User: The target is an 8-oxo-dGTP diphosphatase from Ktedonobacterales, possibly just one domain of it, and the binder is a 69-residue minibinder.

Target: MMLSQRSLKPHLIKLEEMFSSSPIMEQDEYMRIHGTNIILLNKHRAVLLQLRDDKSTIPYPNMWALPGGHIQEPETPQECILREIREELGLELKYVSLFTEAERSYGKEHTYWAYVDISLKDITLSERQAVQWFTRNEIKKMQLIYEDNRIIEDFFTYGPFEIK

Starting binder: SEEEKRKRKEIKKILIDMLDKANVLKVKTRKEIIGGKGDADIEKILAKNKKKLDKIYADTQAKIDAVRA

Modelled complex:
């Protein structure tokens, strides 16, 4: 018998707790780690996700994620996300909007969003296996990296509704 | 000071590396739990990977201590 998700829940909770705290996370430098990601939307309200490389040397290998990365001082969070999009997707965005800034389990995160009118074939991947559009409902059935599932759901729940 | 800025930047790099390693371990551990063959097997998986995580944290702290020395 394959164990159901319900029978695994106590163990998965233990897993989350095991990784949630350490004395090292109380250090000032840990509290200042900053990251960025971005919700890129098309006209169909689909979100662009990227399939991370299947490398043992990166976190969350072979999993879907919002585009993003860590801020490299002295750049601002906005400069960071524009750089990351250029590096990861080959896209030169002129405008991005801040959606939220939040303390996450993995550090402080700045989440941006933008409309994009692009074809997947126009994206130049450098370090990712694939990119794909996913609807809100499809994302609810997926397990994304970090807190990306929650971030995306919050965006559709509380975000800007000029997107119709 | 410039020296304190340099140390903070180095410590941030060390912490980012720690987070990357911890996240890799977390993903691997989740997969092992899902494939586990009962509660006793899964508890062994958790204990094994807790030891690995503790080592990641200890190695990281040692690197930070060396920067601050």
């Amino acid at each position: 018998m394959m164990l159901s998700q319900r029978s695994l829940k106590p163990h998965l909770i233990k897993l989350e707790e095991m990784f949630s705290s350490s004395p090292i996370m109380e250090q000032d430098e840990y509290m200042r780690i900053h990251g960025t990601n971005i919700i890129l939307l098309n006209k169909h309200r689909a979100v662009l996700l990227q399939l991370r490389d299947d490398k043992s040397t990166i976190p969350y290998p072979n999993m879907w994620a919002l585009p993003g990365g860590h801020i490299q001082e002295p750049e601002t969070p906005q400069e960071c996300i524009l750089r990351e999009i250029r590096e990861e997707l080959g896209l030169e965005l002129k405008y991005v909007s801040l959606f939220t800034e939040a303390e996450r389990s993995y550090g402080k995160e700045h989440t941006y969003w933008a409309y994009v009118d692009i074809s997947l074939k126009d994206i130049t991947l450098s370090e990712r296996q694939a990119v794909q559009w996913f609807t809100r409902n499809e994302i609810k059935k997926m397990q994304l990296i970090y807190e990306d599932n929650r971030i995306i759901e919050d965006f559709f729940t509380y975000g800007p509704f000029e997107i119709k | 000071s410039e020296e304190e800025k340099r140390k903070r930047k180095e410590i941030k790099k060390i912490l980012i590396d720690m987070l990357d390693k911890a996240n890799v371990l977390k993903v691997k551990t989740r997969k092992e739990i899902i494939g586990g063959k009962g509660d006793a097997d899964i508890e062994k998986i958790l204990a094994k990977n807790k030891k690995k995580l503790d080592k990641i944290y200890a190695d990281t702290q040692a690197k930070i201590d060396a920067v601050r020395a």

What is the site like?

Model: The binder's two helices meet a helical stretch near the target's N-terminus and neighbouring loops, where hydrophobic patches lie among charged residues. All structures and effects on binding described here come from computation, not experiment.

User: Does Leu46→Phe/Thr60→Val in the binder sacrifice binding strength?

Model: No, predicted strength is preserved. In helix 2, Phe46 keeps leucine's contacts with target Lys14 and Leu15 and adds His11 and Met18, while Val60 lies against target Ile24 as threonine does. Some helix 1 packing is lost, perhaps offsetting the larger ring's reach. The starting design stays.

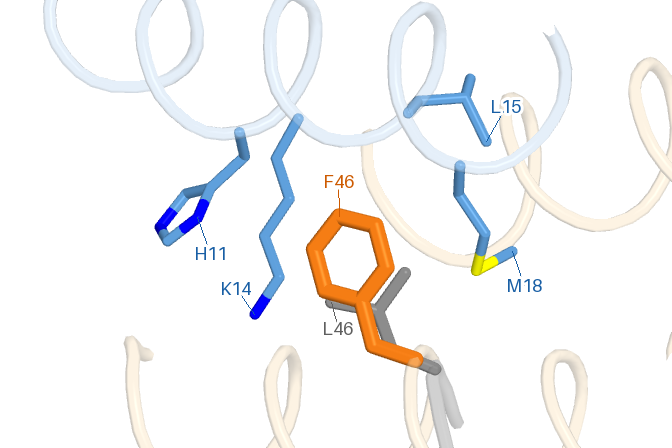
Leu46→Phe beside target His11, Lys14, Leu15 and Met18, with the old side chain gray, the new one orange and the target's residues blue. Throughout, dashed lines are the polar contacts of just the one model drawn; the text follows the consensus of the predictions, so the two can differ.

User: Is binding impaired by Ile16→Leu/Leu46→Met?

Model: No, it is predicted to hold steady. Leu16, in helix 1, keeps target His70 and adds Ile33, and the flexible Met46 extends to target Met18. However, binder Glu43 loses its hydrogen bond to target His11 and salt bridge to Lys14. Neither replacement is kept.

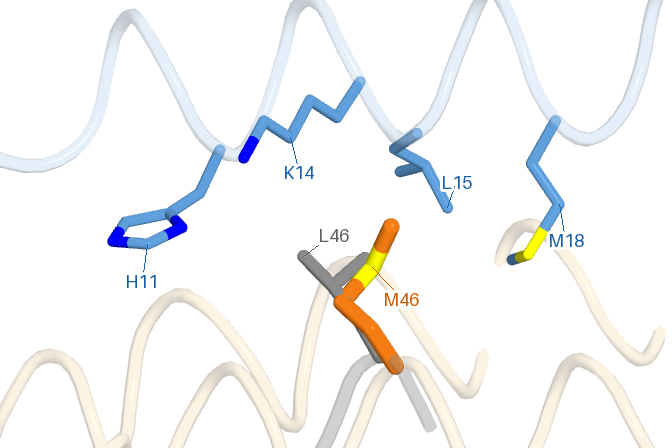
Leu46→Met with target His11, Lys14, Leu15 and Met18.

User: Can Lys12→Gln/Arg68→Leu be regarded as beneficial for engaging the target?

Model: Yes, the model finds it beneficial. Position 12 trades a salt bridge with target Glu73 for a hydrogen bond to the backbone of Ile71. Binder Arg8 now pairs with Glu73 and bonds to the backbone of target Tyr30. Near the binder's C-terminus, Leu68 gives up arginine's links to target Gln27 and Glu29. The rearrangement around Arg8 may explain the gain, though neither replacement can be credited alone. This becomes the best design so far.

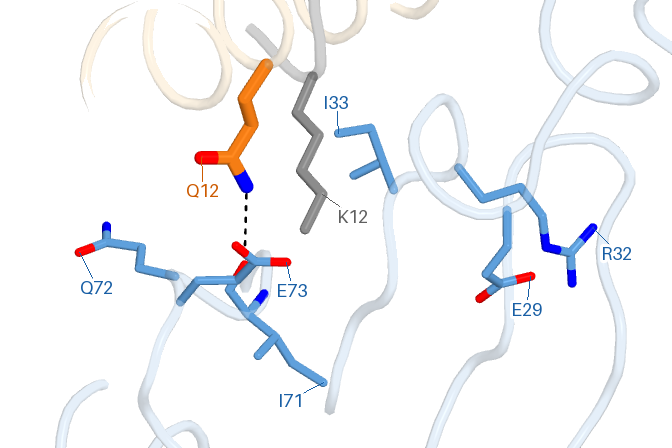
Lys12→Gln with target Glu29, Arg32, Ile33, Ile71, Gln72 and Glu73.

User: How does binding shift, if at all, with Gly38→Ser?

Model: It doesn't shift appreciably in the prediction. Gly38, in the loop between the binder's helices, only grazes target Leu3, and serine finds no lasting partner. The position seems peripheral, and glycine stays.

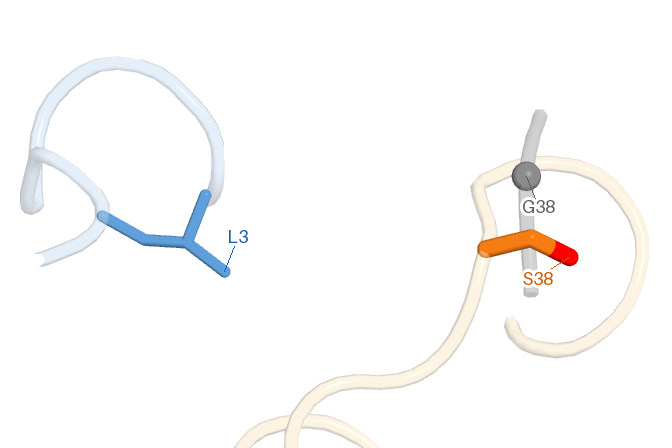
Gly38→Ser near target Leu3.

User: In the model, does Ile16→Asn/Val24→Leu tighten or loosen the complex?

Model: It loosens the modelled complex. Asn16 replaces packing against target His70 with a hydrogen bond. Further along helix 1, valine rests on target Ile58 and Pro59, whereas leucine only brushes that loop. Binder Gln12 also loses its bond to target Ile71. One new hydrogen bond apparently cannot repay these losses, and the pair is dropped.

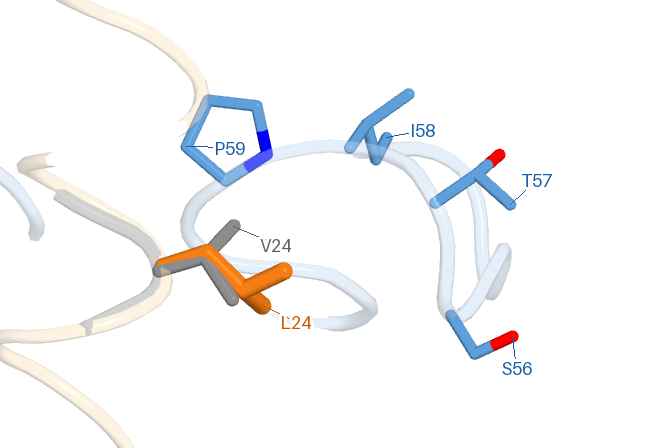
Val24→Leu beside target Ser56, Thr57, Ile58 and Pro59.

User: Does Leu19→Pro/Gly38→Lys/Leu68→Arg sacrifice binding strength?

Model: Yes, predicted strength falls. Position 19 moves from target Tyr106 to Ile33, while Lys38 and Arg68 merely skim target Arg6 and Met31. The binder's loop gains backbone bonds to Arg6, but binder Arg8 loses its bond to target Tyr30 and its salt bridge to Glu73. Proline, which cannot donate a backbone hydrogen bond, plausibly distorts helix 1. None of these is kept.

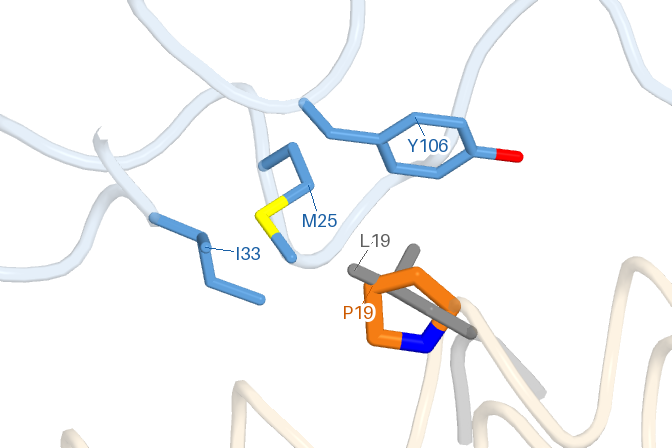
Leu19→Pro with target Met25, Ile33 and Tyr106.

User: Is binding impaired by Ile33→Val?

Model: No, it is essentially preserved in the model. Late in helix 1, isoleucine leans on target Leu15, while the shorter valine only grazes it and its neighbours. That packing seems dispensable here, but with no gain, isoleucine stays.

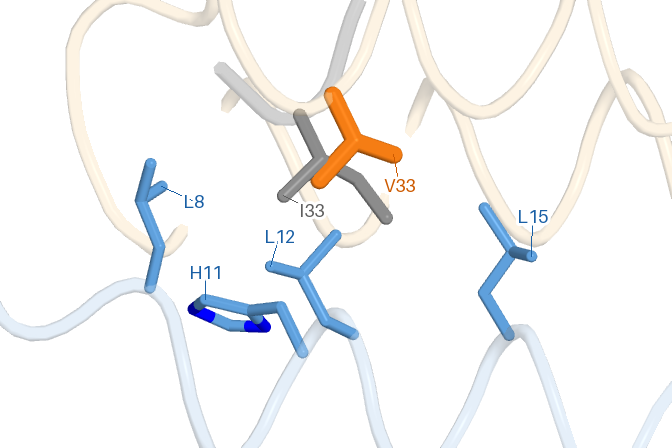
Ile33→Val facing target Leu8, His11, Leu12 and Leu15.

User: Can Asn23→Glu be regarded as beneficial?

Model: Yes, the predicted benefit is large. In mid-helix 1, asparagine touches target Pro59 and hydrogen-bonds to Tyr146. Glutamate still packs against both, but also reaches target Tyr60 and bonds there instead. Its extra length and charged carboxylate, a good acceptor for a tyrosine hydroxyl, probably suit this aromatic patch. This single replacement gives the best design so far.

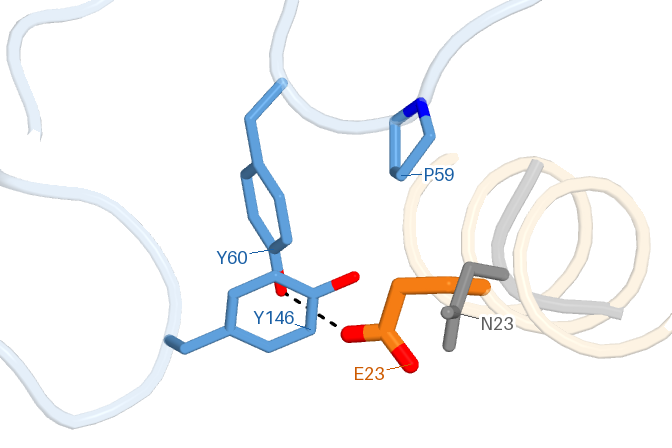
Asn23→Glu among target Pro59, Tyr60 and Tyr146.

User: Which way, if any, does binding move with Val24→Met/Asp39→His/Lys50→Arg?

Model: It is predicted to move upward. Met24 keeps target Ile58 and Pro59 and adds Thr57; an unbranched chain may follow this loop better than leucine does. Early in helix 2, His39 retains aspartate's hydrogen bond to target His11 and also contacts Leu3 and Ser7. Arg50 lies on target Met18, as lysine does. Broader packing is a likely cause, though the individual contributions are unknown. All three enter the best design so far.

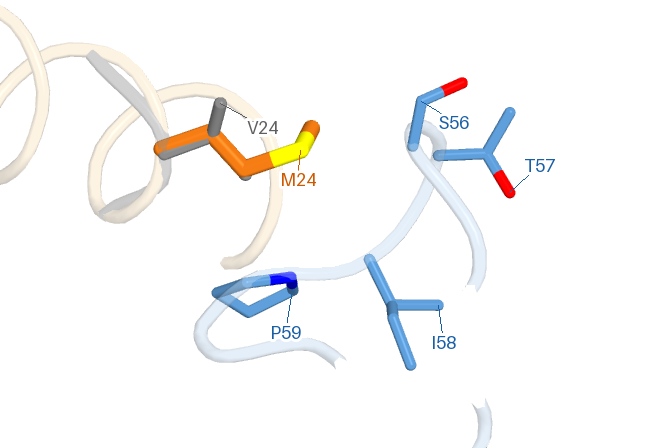
Val24→Met along target Ser56, Thr57, Ile58 and Pro59.

User: Does Arg8→Leu/Ile33→Lys tighten or loosen the modelled complex?

Model: It loosens it greatly, leaving no reliable predicted arrangement. Leucine cannot reproduce arginine's salt bridge to target Glu73 or its bond to the Tyr30 backbone. Lysine brings a charge to where isoleucine meets target Leu12 and Leu15. Either could be responsible, and both are discarded.

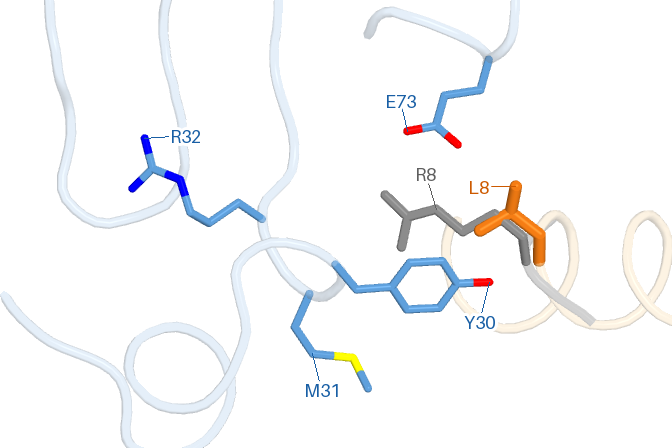
Arg8→Leu, laid onto the earlier design's pose, with target Tyr30, Met31, Arg32 and Glu73.

User: Does Gln12→Glu/Lys37→Glu/Arg50→Asn sacrifice binding strength?

Model: Yes, predicted strength drops sharply. Position 12 leaves target Ile33 and hardly reaches Met31, and binder Arg8 loses its polar links to target Tyr30 and Glu73. In the loop, Glu37 settles more closely on target Met1, and Asn50 still touches target Met18. A negative charge near Glu73 may be the trouble, but it is not tested alone. The set is dropped.

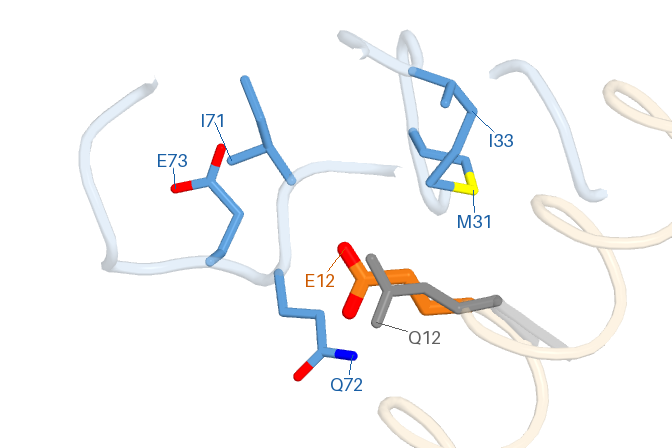
Gln12→Glu with target Met31, Ile33, Ile71, Gln72 and Glu73.

User: Is binding impaired by Leu15→Asp/Glu23→Met/Glu43→Arg?

Model: Yes, severely in the prediction, with no dependable placement of the binder. Aspartate puts a charge where binder Leu15 nestles against target Met25, Met31 and Ile33. Methionine removes the carboxylate that bonds to target Tyr60, and arginine reverses the charge facing target Lys14. Each is a plausible cause, and none is kept.

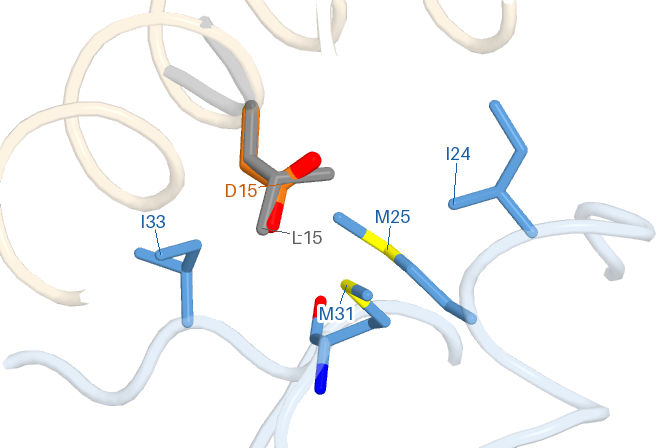
Leu15→Asp, laid onto the earlier design's pose, with target Ile24, Met25, Met31 and Ile33.

User: Can Ile33→Val/Gly36→Lys/Ile42→Leu be regarded as beneficial?

Model: No, it is predicted to be detrimental. Val33 keeps target Leu12 but loses Leu15, Lys36 barely meets the target from the loop, and Leu42 adds target Leu8 to its His11 contact. Binder His39 also slips off target Leu3. Since Val33 alone is tolerated in an earlier design, the other replacements or the combination may be at fault. The best design so far is unchanged.

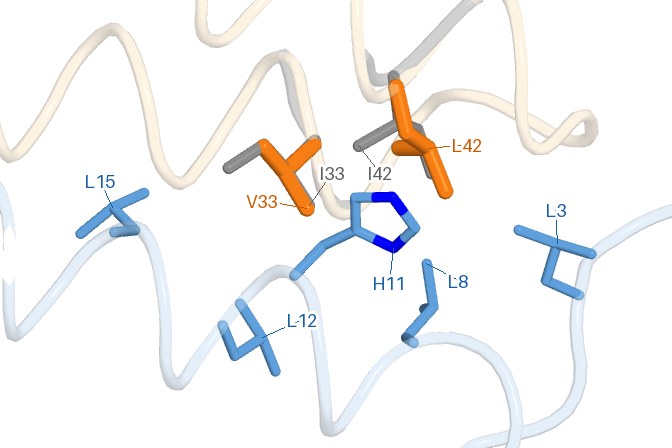
Ile33→Val and Ile42→Leu with target Leu3, Leu8, His11, Leu12 and Leu15.

User: Could you tell me how binding shifts with Arg8→Thr/Leu53→Glu/Ile64→Tyr?

Model: The predicted shift is steeply downward. Short, neutral Thr8 scarcely reaches target Tyr30 and loses the salt bridge to Glu73. In helix 2, Glu53 sets a charge against target Phe19 and loses leucine's contact with Met18, while Tyr64 stays on target Met31. Losing Arg8 again accompanies a large decline, though again alongside a new charge on a hydrophobic patch. These are discarded.

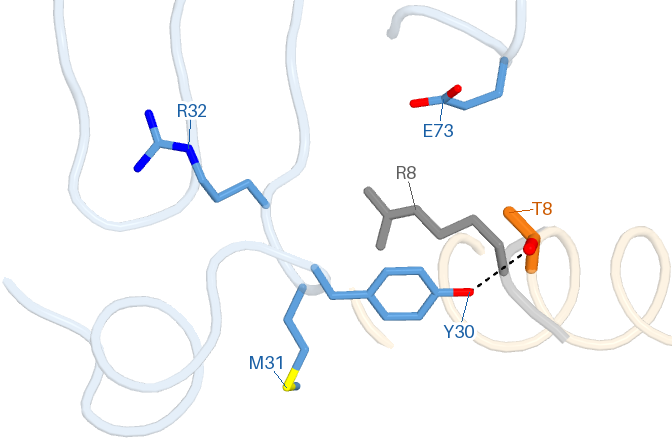
Arg8→Thr with target Tyr30, Met31, Arg32 and Glu73.

User: Does Leu46→Met on its own tighten or loosen the complex?

Model: Neither; the modelled complex is about as strong. Methionine adds target Leu15 and Met18 to the Lys14 contact, but binder Glu43 again loses its links to target His11 and Lys14. The gains and losses may cancel, and leucine stays.

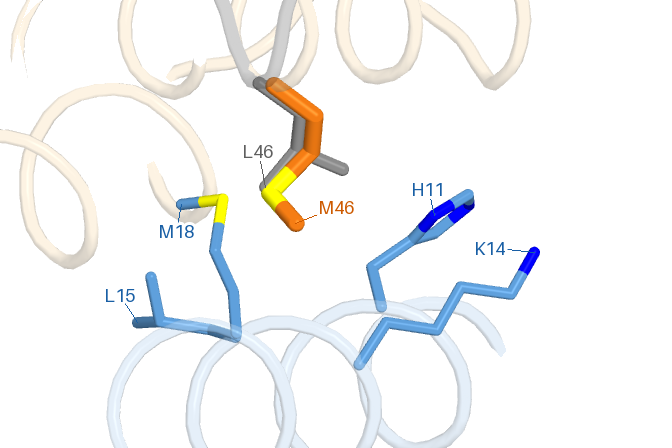
Leu46→Met beside target His11, Lys14, Leu15 and Met18.

User: Does Ala22→Phe/Ile42→Thr sacrifice binding strength?

Model: Yes, the model predicts a loss. Phe22, in helix 1, touches only target Phe19, as alanine does. Thr42 keeps target His11 and adds a hydrogen bond to it, but binder His39 leaves target Leu3 and Ser7, bonding to Lys14. The new bonds may not make up for lost packing, though the contacts don't settle the cause. Neither is kept.

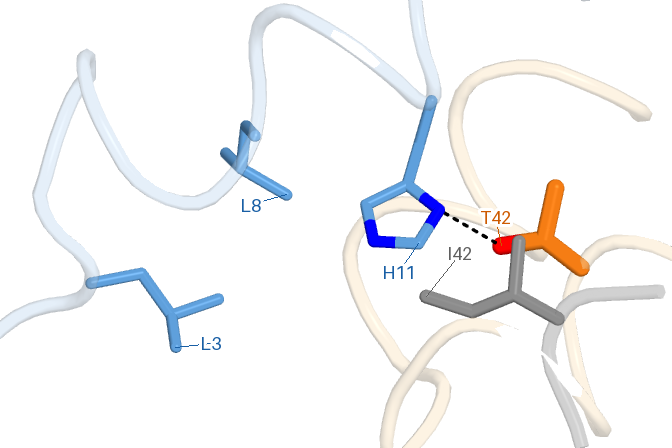
Ile42→Thr with target Leu3, Leu8 and His11.

User: Is binding impaired by Ile16→Ser/Lys26→Glu?

Model: Yes, predicted binding is heavily impaired, and no trustworthy complex emerges. Serine is probably too small to replace isoleucine against target Ile33 and His70. Binder Lys26 lies across target Leu15 and Phe19 and pairs with Glu16, which glutamate would be expected to repel. Both replacements are dropped.

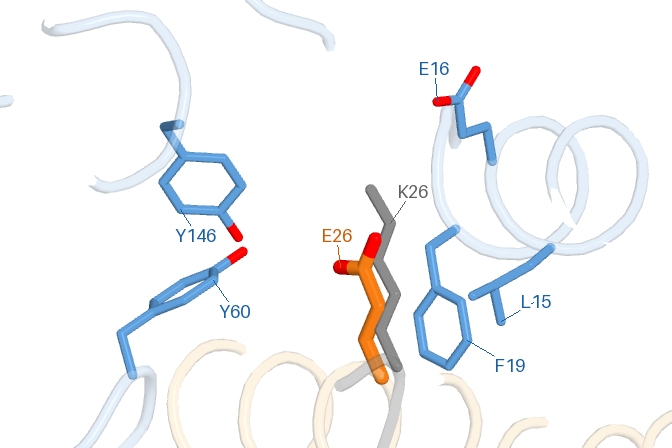
Lys26→Glu with target Leu15, Glu16, Phe19, Tyr60 and Tyr146.

User: Which design is best overall?

Model: The one carrying Lys12→Gln/Asn23→Glu/Val24→Met/Asp39→His/Lys50→Arg/Arg68→Leu. It is predicted to bind far better than the start, with a confidently modelled interface.

Final binder: SEEEKRKRKEIQKILIDMLDKAEMLKVKTRKEIIGGKGHADIEKILAKNRKKLDKIYADTQAKIDAVLA

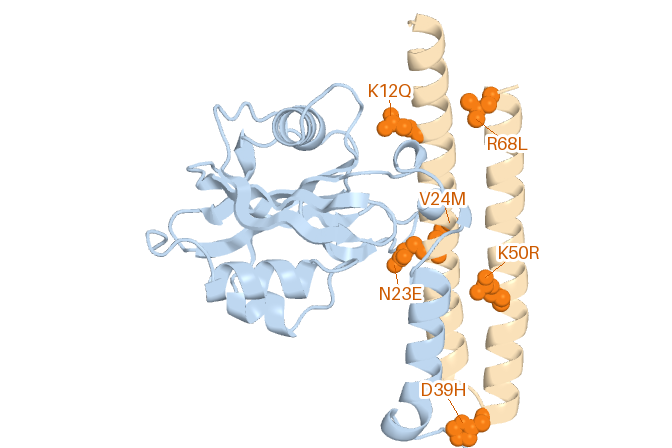
The whole final complex, with the target pale blue, the binder pale orange and side chains that differ from the start as orange spheres.

User: What does this target want from a binder?

Model: The predictions favor a hydrophobic face on helix 1 with well-placed charges. The clearest evidence supports glutamate at binder position 23, bonding to target Tyr60 beside Pro59 and Tyr146. The rest comes mostly from combined replacements and is less certain.

Favored binder charges are Arg8 opposite target Glu73, with neutral Gln12 nearby, and Lys26 and Arg30 opposite target Glu16. Binder Leu15, Ile16 and Leu19 supply nonpolar packing around target Met25 and Ile33, binder Met24 follows the target's Thr57 to Pro59 loop, and binder Leu53 covers target Met18 and Phe19. Binder His39 and Ile42 suit the area around target His11.

Binder positions 33, 38, 46 and 60 tolerate the mild changes tried without a predicted gain. The predictions argue against proline within helix 1, reversed charges at salt bridges, new charges on hydrophobic patches, and giving up close packing merely to add a hydrogen bond.